Biochemist: A phenylalanine on one strand of the target meets two aromatic side chains of our nanobody at once. The target is a DUF1330 domain-containing protein from Bacteroidota.

Target sequence: MKKLLLLLIILFGCSTQSSKNKVGMQFLLDVKYQQKYENAYQEYRENIAPILNGAEMYIAKIDGNGVQGANYINLVTAKNEEHLNSVLEEVLKSKYHSEYHLKIGKEKGDVIVISTVRFEFK

Starting nanobody: QVQLQESGGGLVQAGGSLRLSCAASGQTSIVDNMGWFRQAPGKEREFVALIEVFWGDTYYADSVQGRFTISRDNAETTVYLQMNSLKPEDTAVYYCAAGRGPNARRASEFPYWGQGTQVTVSS

This is the structural model for those sequences.
Amino acid sequence: MKKLLLLLIILFGCSTQSSKNKVGMQFLLDVKYQQKYENAYQEYRENIAPILNGAEMYIAKIDGNGVQGANYINLVTAKNEEHLNSVLEEVLKSKYHSEYHLKIGKEKGDVIVISTVRFEFK
Amino acid sequence: QVQLQESGGGLVQAGGSLRLSCAASGQTSIVDNMGWFRQAPGKEREFVALIEVFWGDTYYADSVQGRFTISRDNAETTVYLQMNSLKPEDTAVYYCAAGRGPNARRASEFPYWGQGTQVTVSS
């Protein structure tokens, strides 16, 4: 918790000076096969781009030791909560979300979600 | 607002199985986690199982690990709890819960609850 909170504060403190009322969702991930995950994410990101509707989605590799073994961040940001929820719902229902989970070995435990956090830019 | 409706409770002999269902309605797009808690008479409500909506990760209390399975169907508004190898100590009112945020294993972290369904396991 403390290391996760510190990481969030550092990342968003640097990037949020120009934003107000934007929101986001962060997933901390424990990824077993890092290159496989990154390759699958790149294809996934390209496929879902048309349904992001102006929302932004990124991954970042955690430098050093993350909370409970987390080594990646998956981050989604949107202009407000309604926008975020709508995009997440559309992505969740898309074939690309299930194809991505298959490619990264989600059912095999190759990617584990350590935490999920919703946040608002101040 | 999210409304939760449980079903599937009942009386079963020890060693038997039951499947609980929880149908969610309303603003379900704001739900990050859905799960099950249970409360036996005279005890505090305790965590049983949780499923994270977006990634599908599942979490279980130690007392039910390997016997209970939480799942969510493709219709995306119903969560199930398959309970196998039931024991008399599993007797409780089972509550469906829905909420947001990390580490949602404590009852205080869930804003939405069903009314509960009774599960009774006879010896």

Structural biologist: That is the target's Phe27, numbering each chain sequentially rather than by an antibody scheme. Every structure and binding verdict here is computed, not measured.

Biochemist: The first step changes the binder's Asp57 to Ala. This CDR2 aspartate forms a salt bridge with the target's Lys106, touches Val113 and hydrogen bonds to its backbone. Better binder, worse, or equivalent?

Structural biologist: Predicted equivalent, so Asp stays. Alanine keeps only the Val113 contact, while the binder's Trp55 picks up the target's Ile104. The polar links may be worth little because water competes for them.

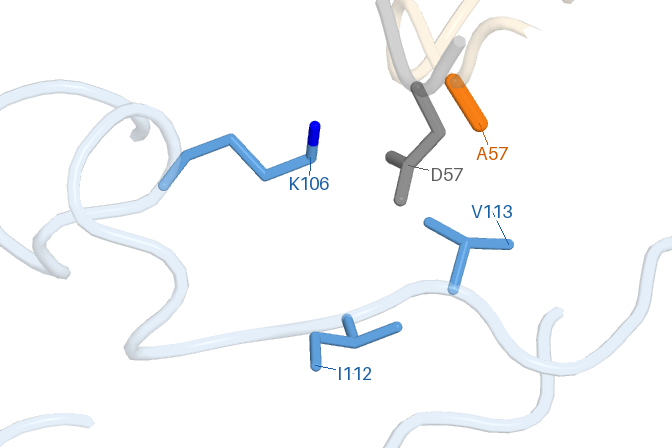
Asp57 to Ala near the target's Lys106, Ile112 and Val113, with the old side chain gray, the new one orange and target residues blue. Here and below, any dashes link polar atoms that lie close in one sampled model; the discussion ignores those that don't recur across predictions.

Biochemist: Val53 in CDR2 grazes the target's Leu92. How would you describe the impact of Val53 to Met?

Structural biologist: Negative, most likely. No reliable bound arrangement emerges, so contacts cannot explain it. Perhaps the longer chain disturbs the loop.

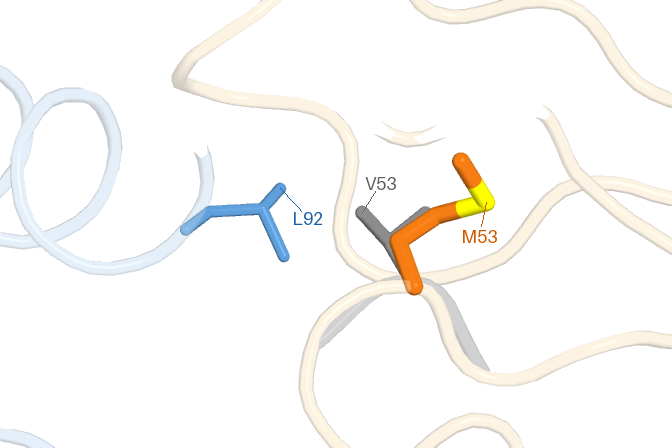
Val53 to Met beside the target's Leu92.

Biochemist: Phe54, also in CDR2, lies against the target's Phe27, Leu88, Val91, Leu92 and His97, with a backbone hydrogen bond to His97. Say what Phe54 to Glu does.

Structural biologist: It is predicted to loosen the interaction, and the binder's placement becomes uncertain. Burying a carboxylate among those greasy side chains is probably costly.

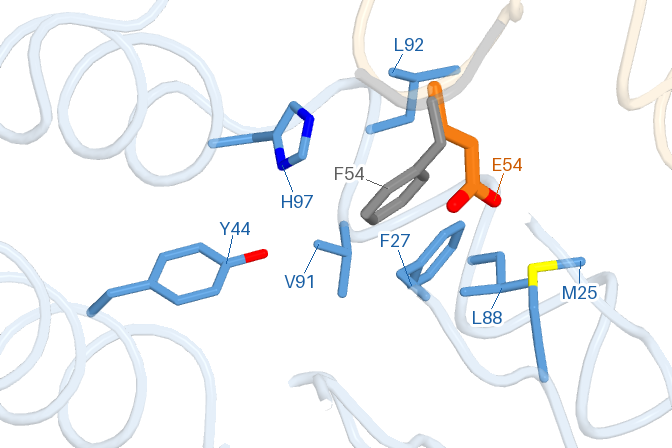
Phe54 to Glu, laid onto the earlier pose, with target residues including Phe27, Leu88 and His97.

Biochemist: Tyr59 in CDR2 just brushes the target's Val113. Is Tyr59 to Glu worth it?

Structural biologist: Not for binding; no change is expected. Glutamate makes no lasting contact, so this position seems peripheral. We keep Tyr.

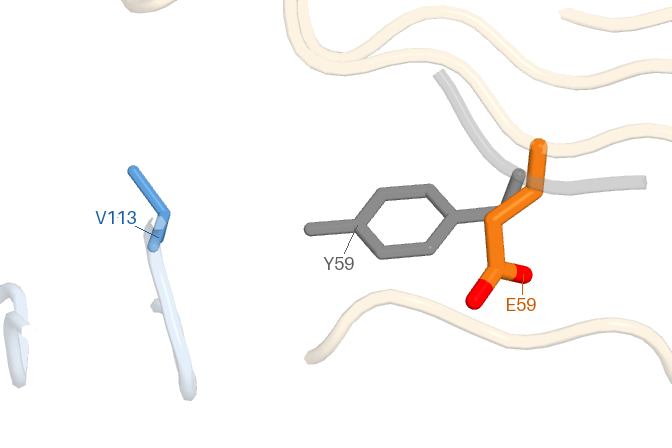
Tyr59 to Glu near the target's Val113.

Biochemist: Back to Val53 and its light touch on the target's Leu92. Can I order Val53 to Leu without losing binding?

Structural biologist: No, predicted binding drops, with no trustworthy pose. Leucine and methionine are both longer than valine and lack its beta branch, so the loop may need that compact shape.

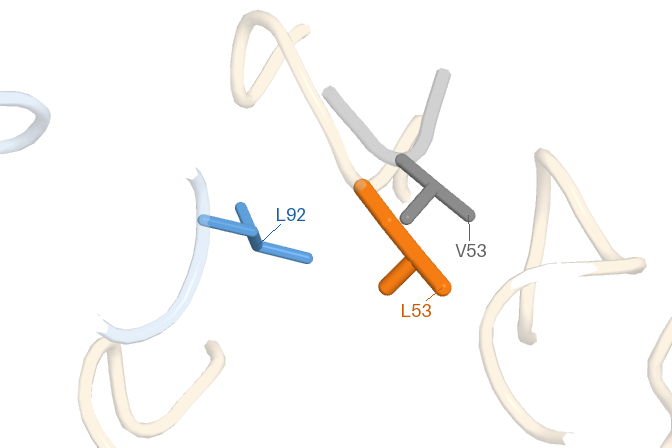
Val53 to Leu beside the target's Leu92.

Biochemist: Ile30 in CDR1 only skims the target's Asn85 and Arg118. What does Ile30 to Val do?

Structural biologist: Nothing notable; predicted binding holds steady. Valine skims the same residues, so the missing carbon apparently contributes little. The starting design remains the current lead.

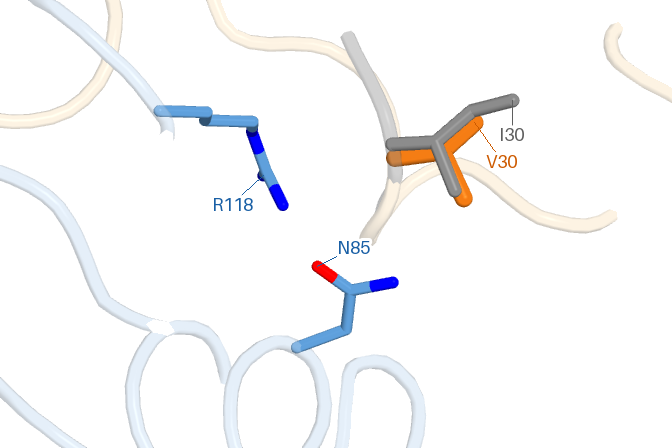
Ile30 to Val near the target's Asn85 and Arg118.

Biochemist: Gly101 in CDR3 makes faint contact with the target's Thr116. Evaluate Gly101 to Asn.

Structural biologist: A better binder by prediction, and it becomes the current lead. Asn101 itself has no stable contact, but the binder's Asn103 gains a hydrogen bond to the Thr116 backbone, while Asp57 stops leaning on Val113. Replacing a flexible glycine may settle CDR3 against that strand.

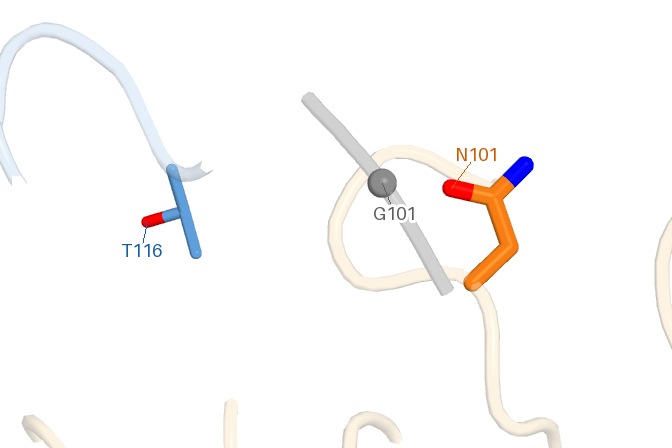
Gly101 to Asn near the target's Thr116.

Biochemist: In the current lead, Phe54 rests on the target's Phe27, Leu88 and Leu92 and keeps its backbone bond to His97. What is the impact of Phe54 to Leu?

Structural biologist: Negligible, most likely, so Phe stays. Leucine contacts Phe27, Leu92 and His97 and preserves the bond, though it loses Leu88. A nonpolar side chain seems adequate here even without a ring.

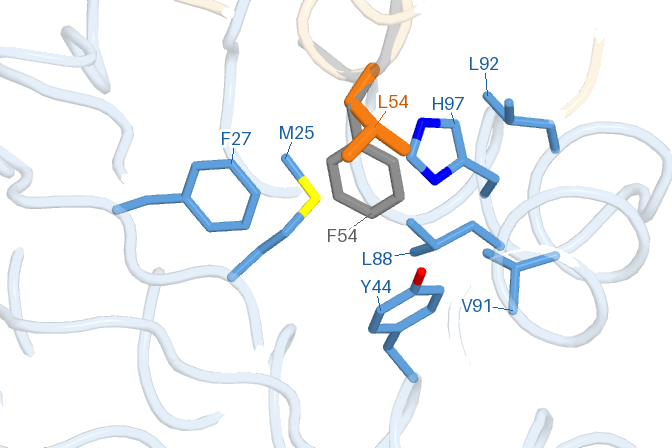
Phe54 to Leu among target residues including Phe27, Leu88, Leu92 and His97.

Biochemist: Arg100 in CDR3 lies against the target's Glu81 in a salt bridge, but is also near the like-charged Arg118. Say what Arg100 to Gln does.

Structural biologist: The predicted interaction loosens. Glutamine hardly reaches either residue, and the bond from the binder's Asn103 to Thr116 disappears. Arginine may help position CDR3, outweighing any repulsion.

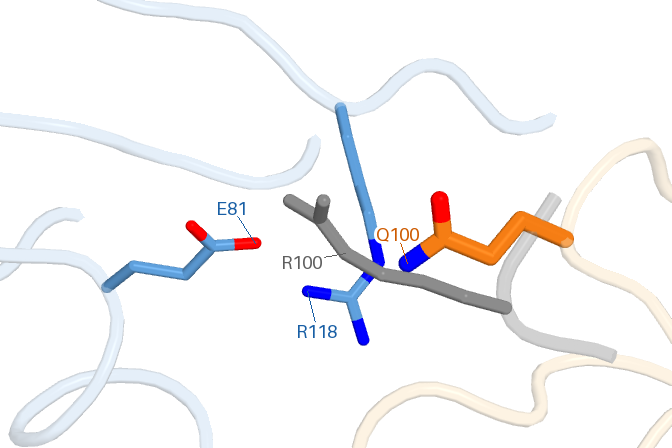
Arg100 to Gln with the target's Glu81 and Arg118.

Biochemist: Phe54 again, on the target's Phe27, Leu88 and Leu92. Is Phe54 to Tyr worth making?

Structural biologist: Not for binding, which is expected to stay level. Tyrosine keeps those contacts and the backbone bond, leans on His97 and adds a hydrogen bond to the target's Tyr44. That may only repay the cost of taking a hydroxyl out of water. Phe stays.

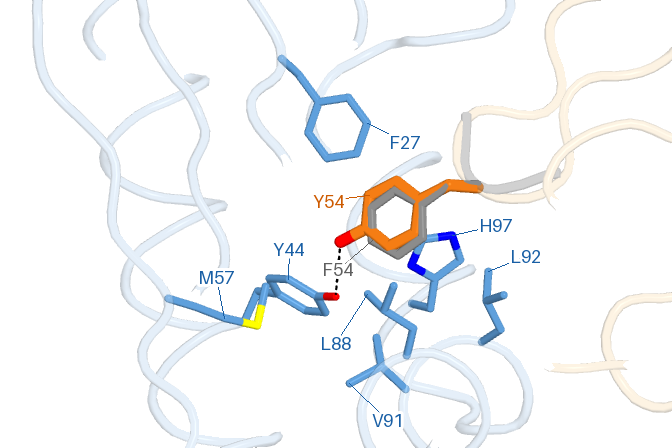
Phe54 to Tyr with target residues including Phe27, Tyr44 and His97.

Biochemist: Trp55 in CDR2 sits against the target's Phe27, Leu29, His101, Lys106 and Val113. Can I safely order Trp55 to Gly?

Structural biologist: No, predicted binding falls sharply, and no convincing complex forms. Glycine presumably leaves that broad surface uncovered and makes the loop floppier.

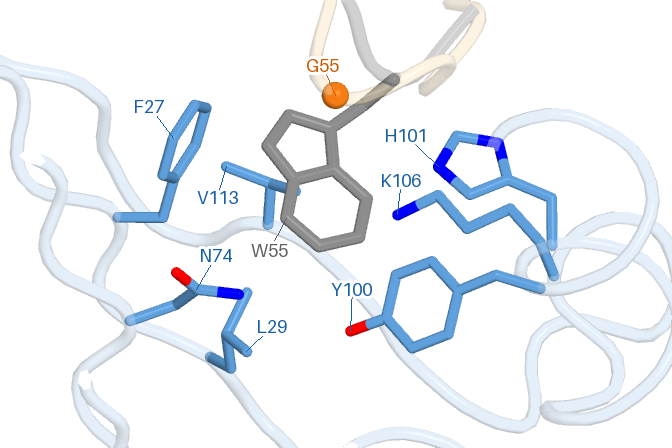
Trp55 to Gly with target residues including Phe27, Leu29, Lys106 and Val113.

Biochemist: And what does Trp55 to Leu do, against those same target residues?

Structural biologist: It greatly weakens predicted binding, again leaving the pose unresolved. Hydrophobicity alone seems insufficient; the site probably needs the wide, flat indole.

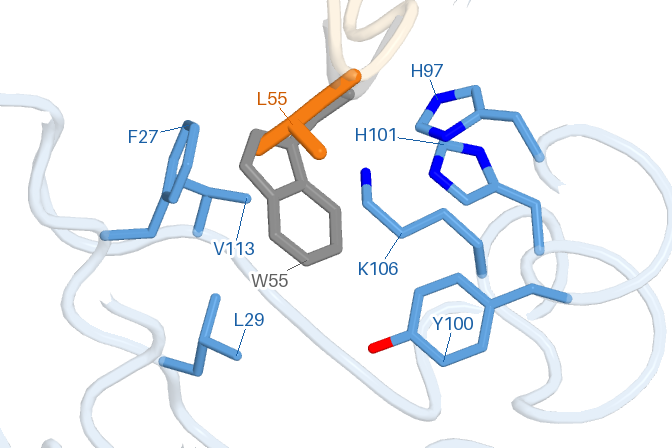
Trp55 to Leu with target residues including Phe27, Leu29, His101 and Val113.

Biochemist: Ile30 now just grazes the target's Asn85. Ile30 to Phe: better, worse, or equivalent?

Structural biologist: Far better, by prediction, and this is now the current lead. The ring lies on the target's helix at Asn85, Leu88, Glu89 and Leu92. The binder's Thr28 replaces Ser29 against Asn85, and Ser29 hydrogen bonds to Glu89 through backbone and side chain. Arg100 loses its bridge to Glu81, so that pairing looks dispensable here. Phenylalanine probably reaches a surface that isoleucine and valine cannot, drawing CDR1 in.

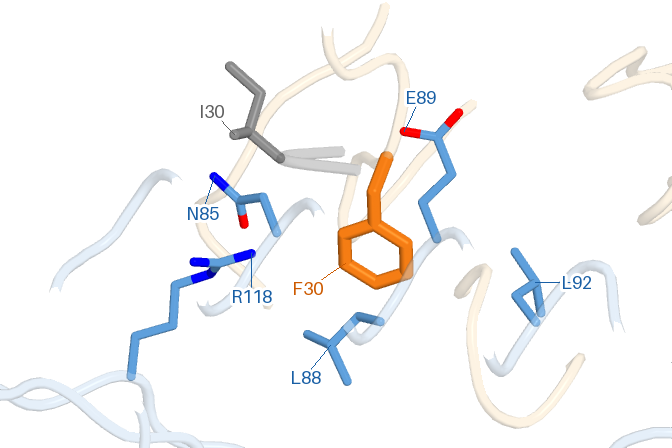
Ile30 to Phe, with the old binder laid onto the new pose, beside the target's Asn85, Leu88, Glu89, Leu92 and Arg118.

Biochemist: With Phe30 on that stretch of helix, how would you describe the impact of Phe30 to Ala?

Structural biologist: Strongly negative, most likely, so Phe stays. Alanine only brushes the target's Asn85 and Arg118, and the new contacts of Thr28 and Ser29 vanish. The Arg100 bridge to Glu81 returns without compensating. The ring appears to hold its neighbors in place.

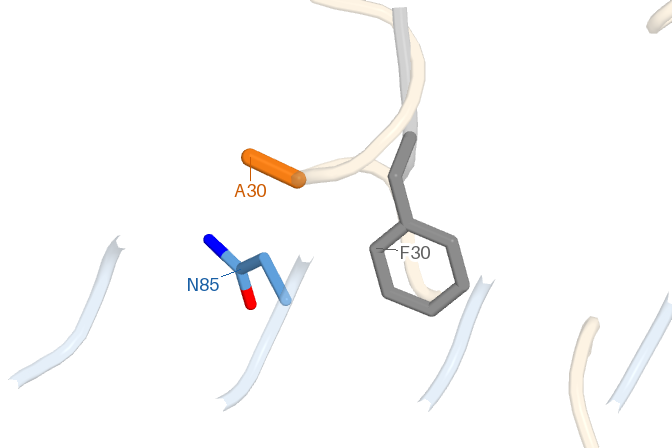
Phe30 to Ala, with the old binder laid onto the new pose, near the target's Asn85.

Biochemist: Phe54 currently contacts the target's Phe27, Leu88, Val91 and His97, with its backbone bond to His97. Say what Phe54 to Trp does.

Structural biologist: It tightens the predicted interaction, and we keep it. Tryptophan retains those contacts, reaches the target's Met57 and Leu92, and adds a backbone hydrogen bond to His101. The larger ring probably fills the pocket more completely, though leucine and tyrosine are only assessed without Phe30.

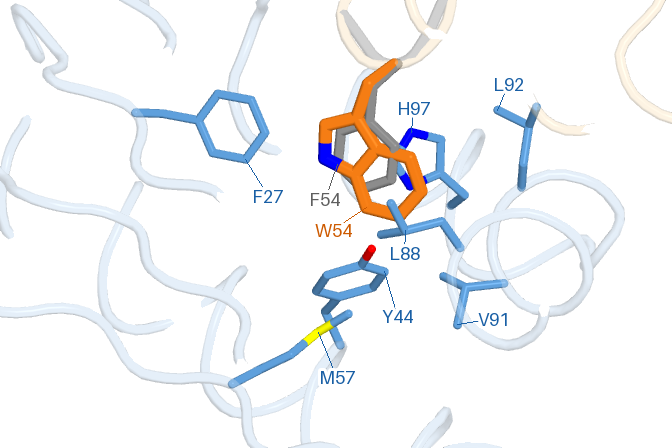
Phe54 to Trp among target residues including Phe27, Met57, Leu92 and His97.

Biochemist: Which design is best overall?

Structural biologist: The one combining Gly101 to Asn, Ile30 to Phe and Phe54 to Trp. It is predicted to bind far better than the start, with a confidently modelled interface.

Final sequence: QVQLQESGGGLVQAGGSLRLSCAASGQTSFVDNMGWFRQAPGKEREFVALIEVWWGDTYYADSVQGRFTISRDNAETTVYLQMNSLKPEDTAVYYCAAGRNPNARRASEFPYWGQGTQVTVSS

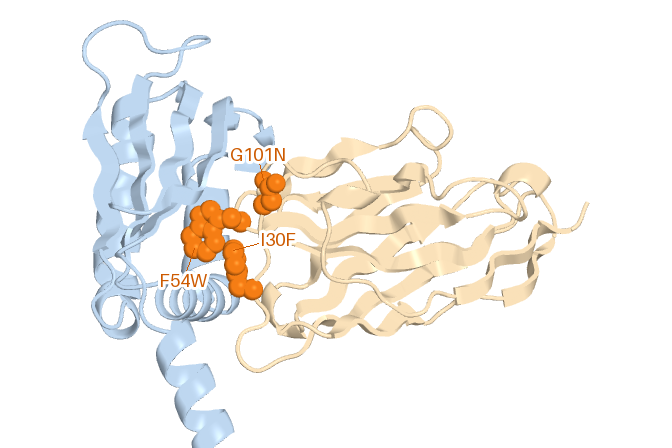
The whole final complex, with the target pale blue, the binder pale orange and side chains that differ from the start as orange spheres.

Biochemist: So what does this target want from a binder?

Structural biologist: The predictions favor large aromatic side chains at binder positions 30, 54 and 55. Phe30 covers the target's helix from Asn85 to Leu92, with Ser29 bonding to Glu89. Trp54 fills the nonpolar pocket around Phe27, Leu88 and Val91, and Trp55 spans Phe27, Leu29 and Val113. In CDR3, they favor Asn101, which seems to act indirectly, and Arg100, which ends up with a backbone hydrogen bond to the target's Arg118.

They count against glutamate at 54, longer side chains at 53, glutamine at 100, and smaller replacements for Phe30 or Trp55. Positions 57 and 59 look tolerant, and an extra salt bridge or hydrogen bond does not by itself promise a predicted gain.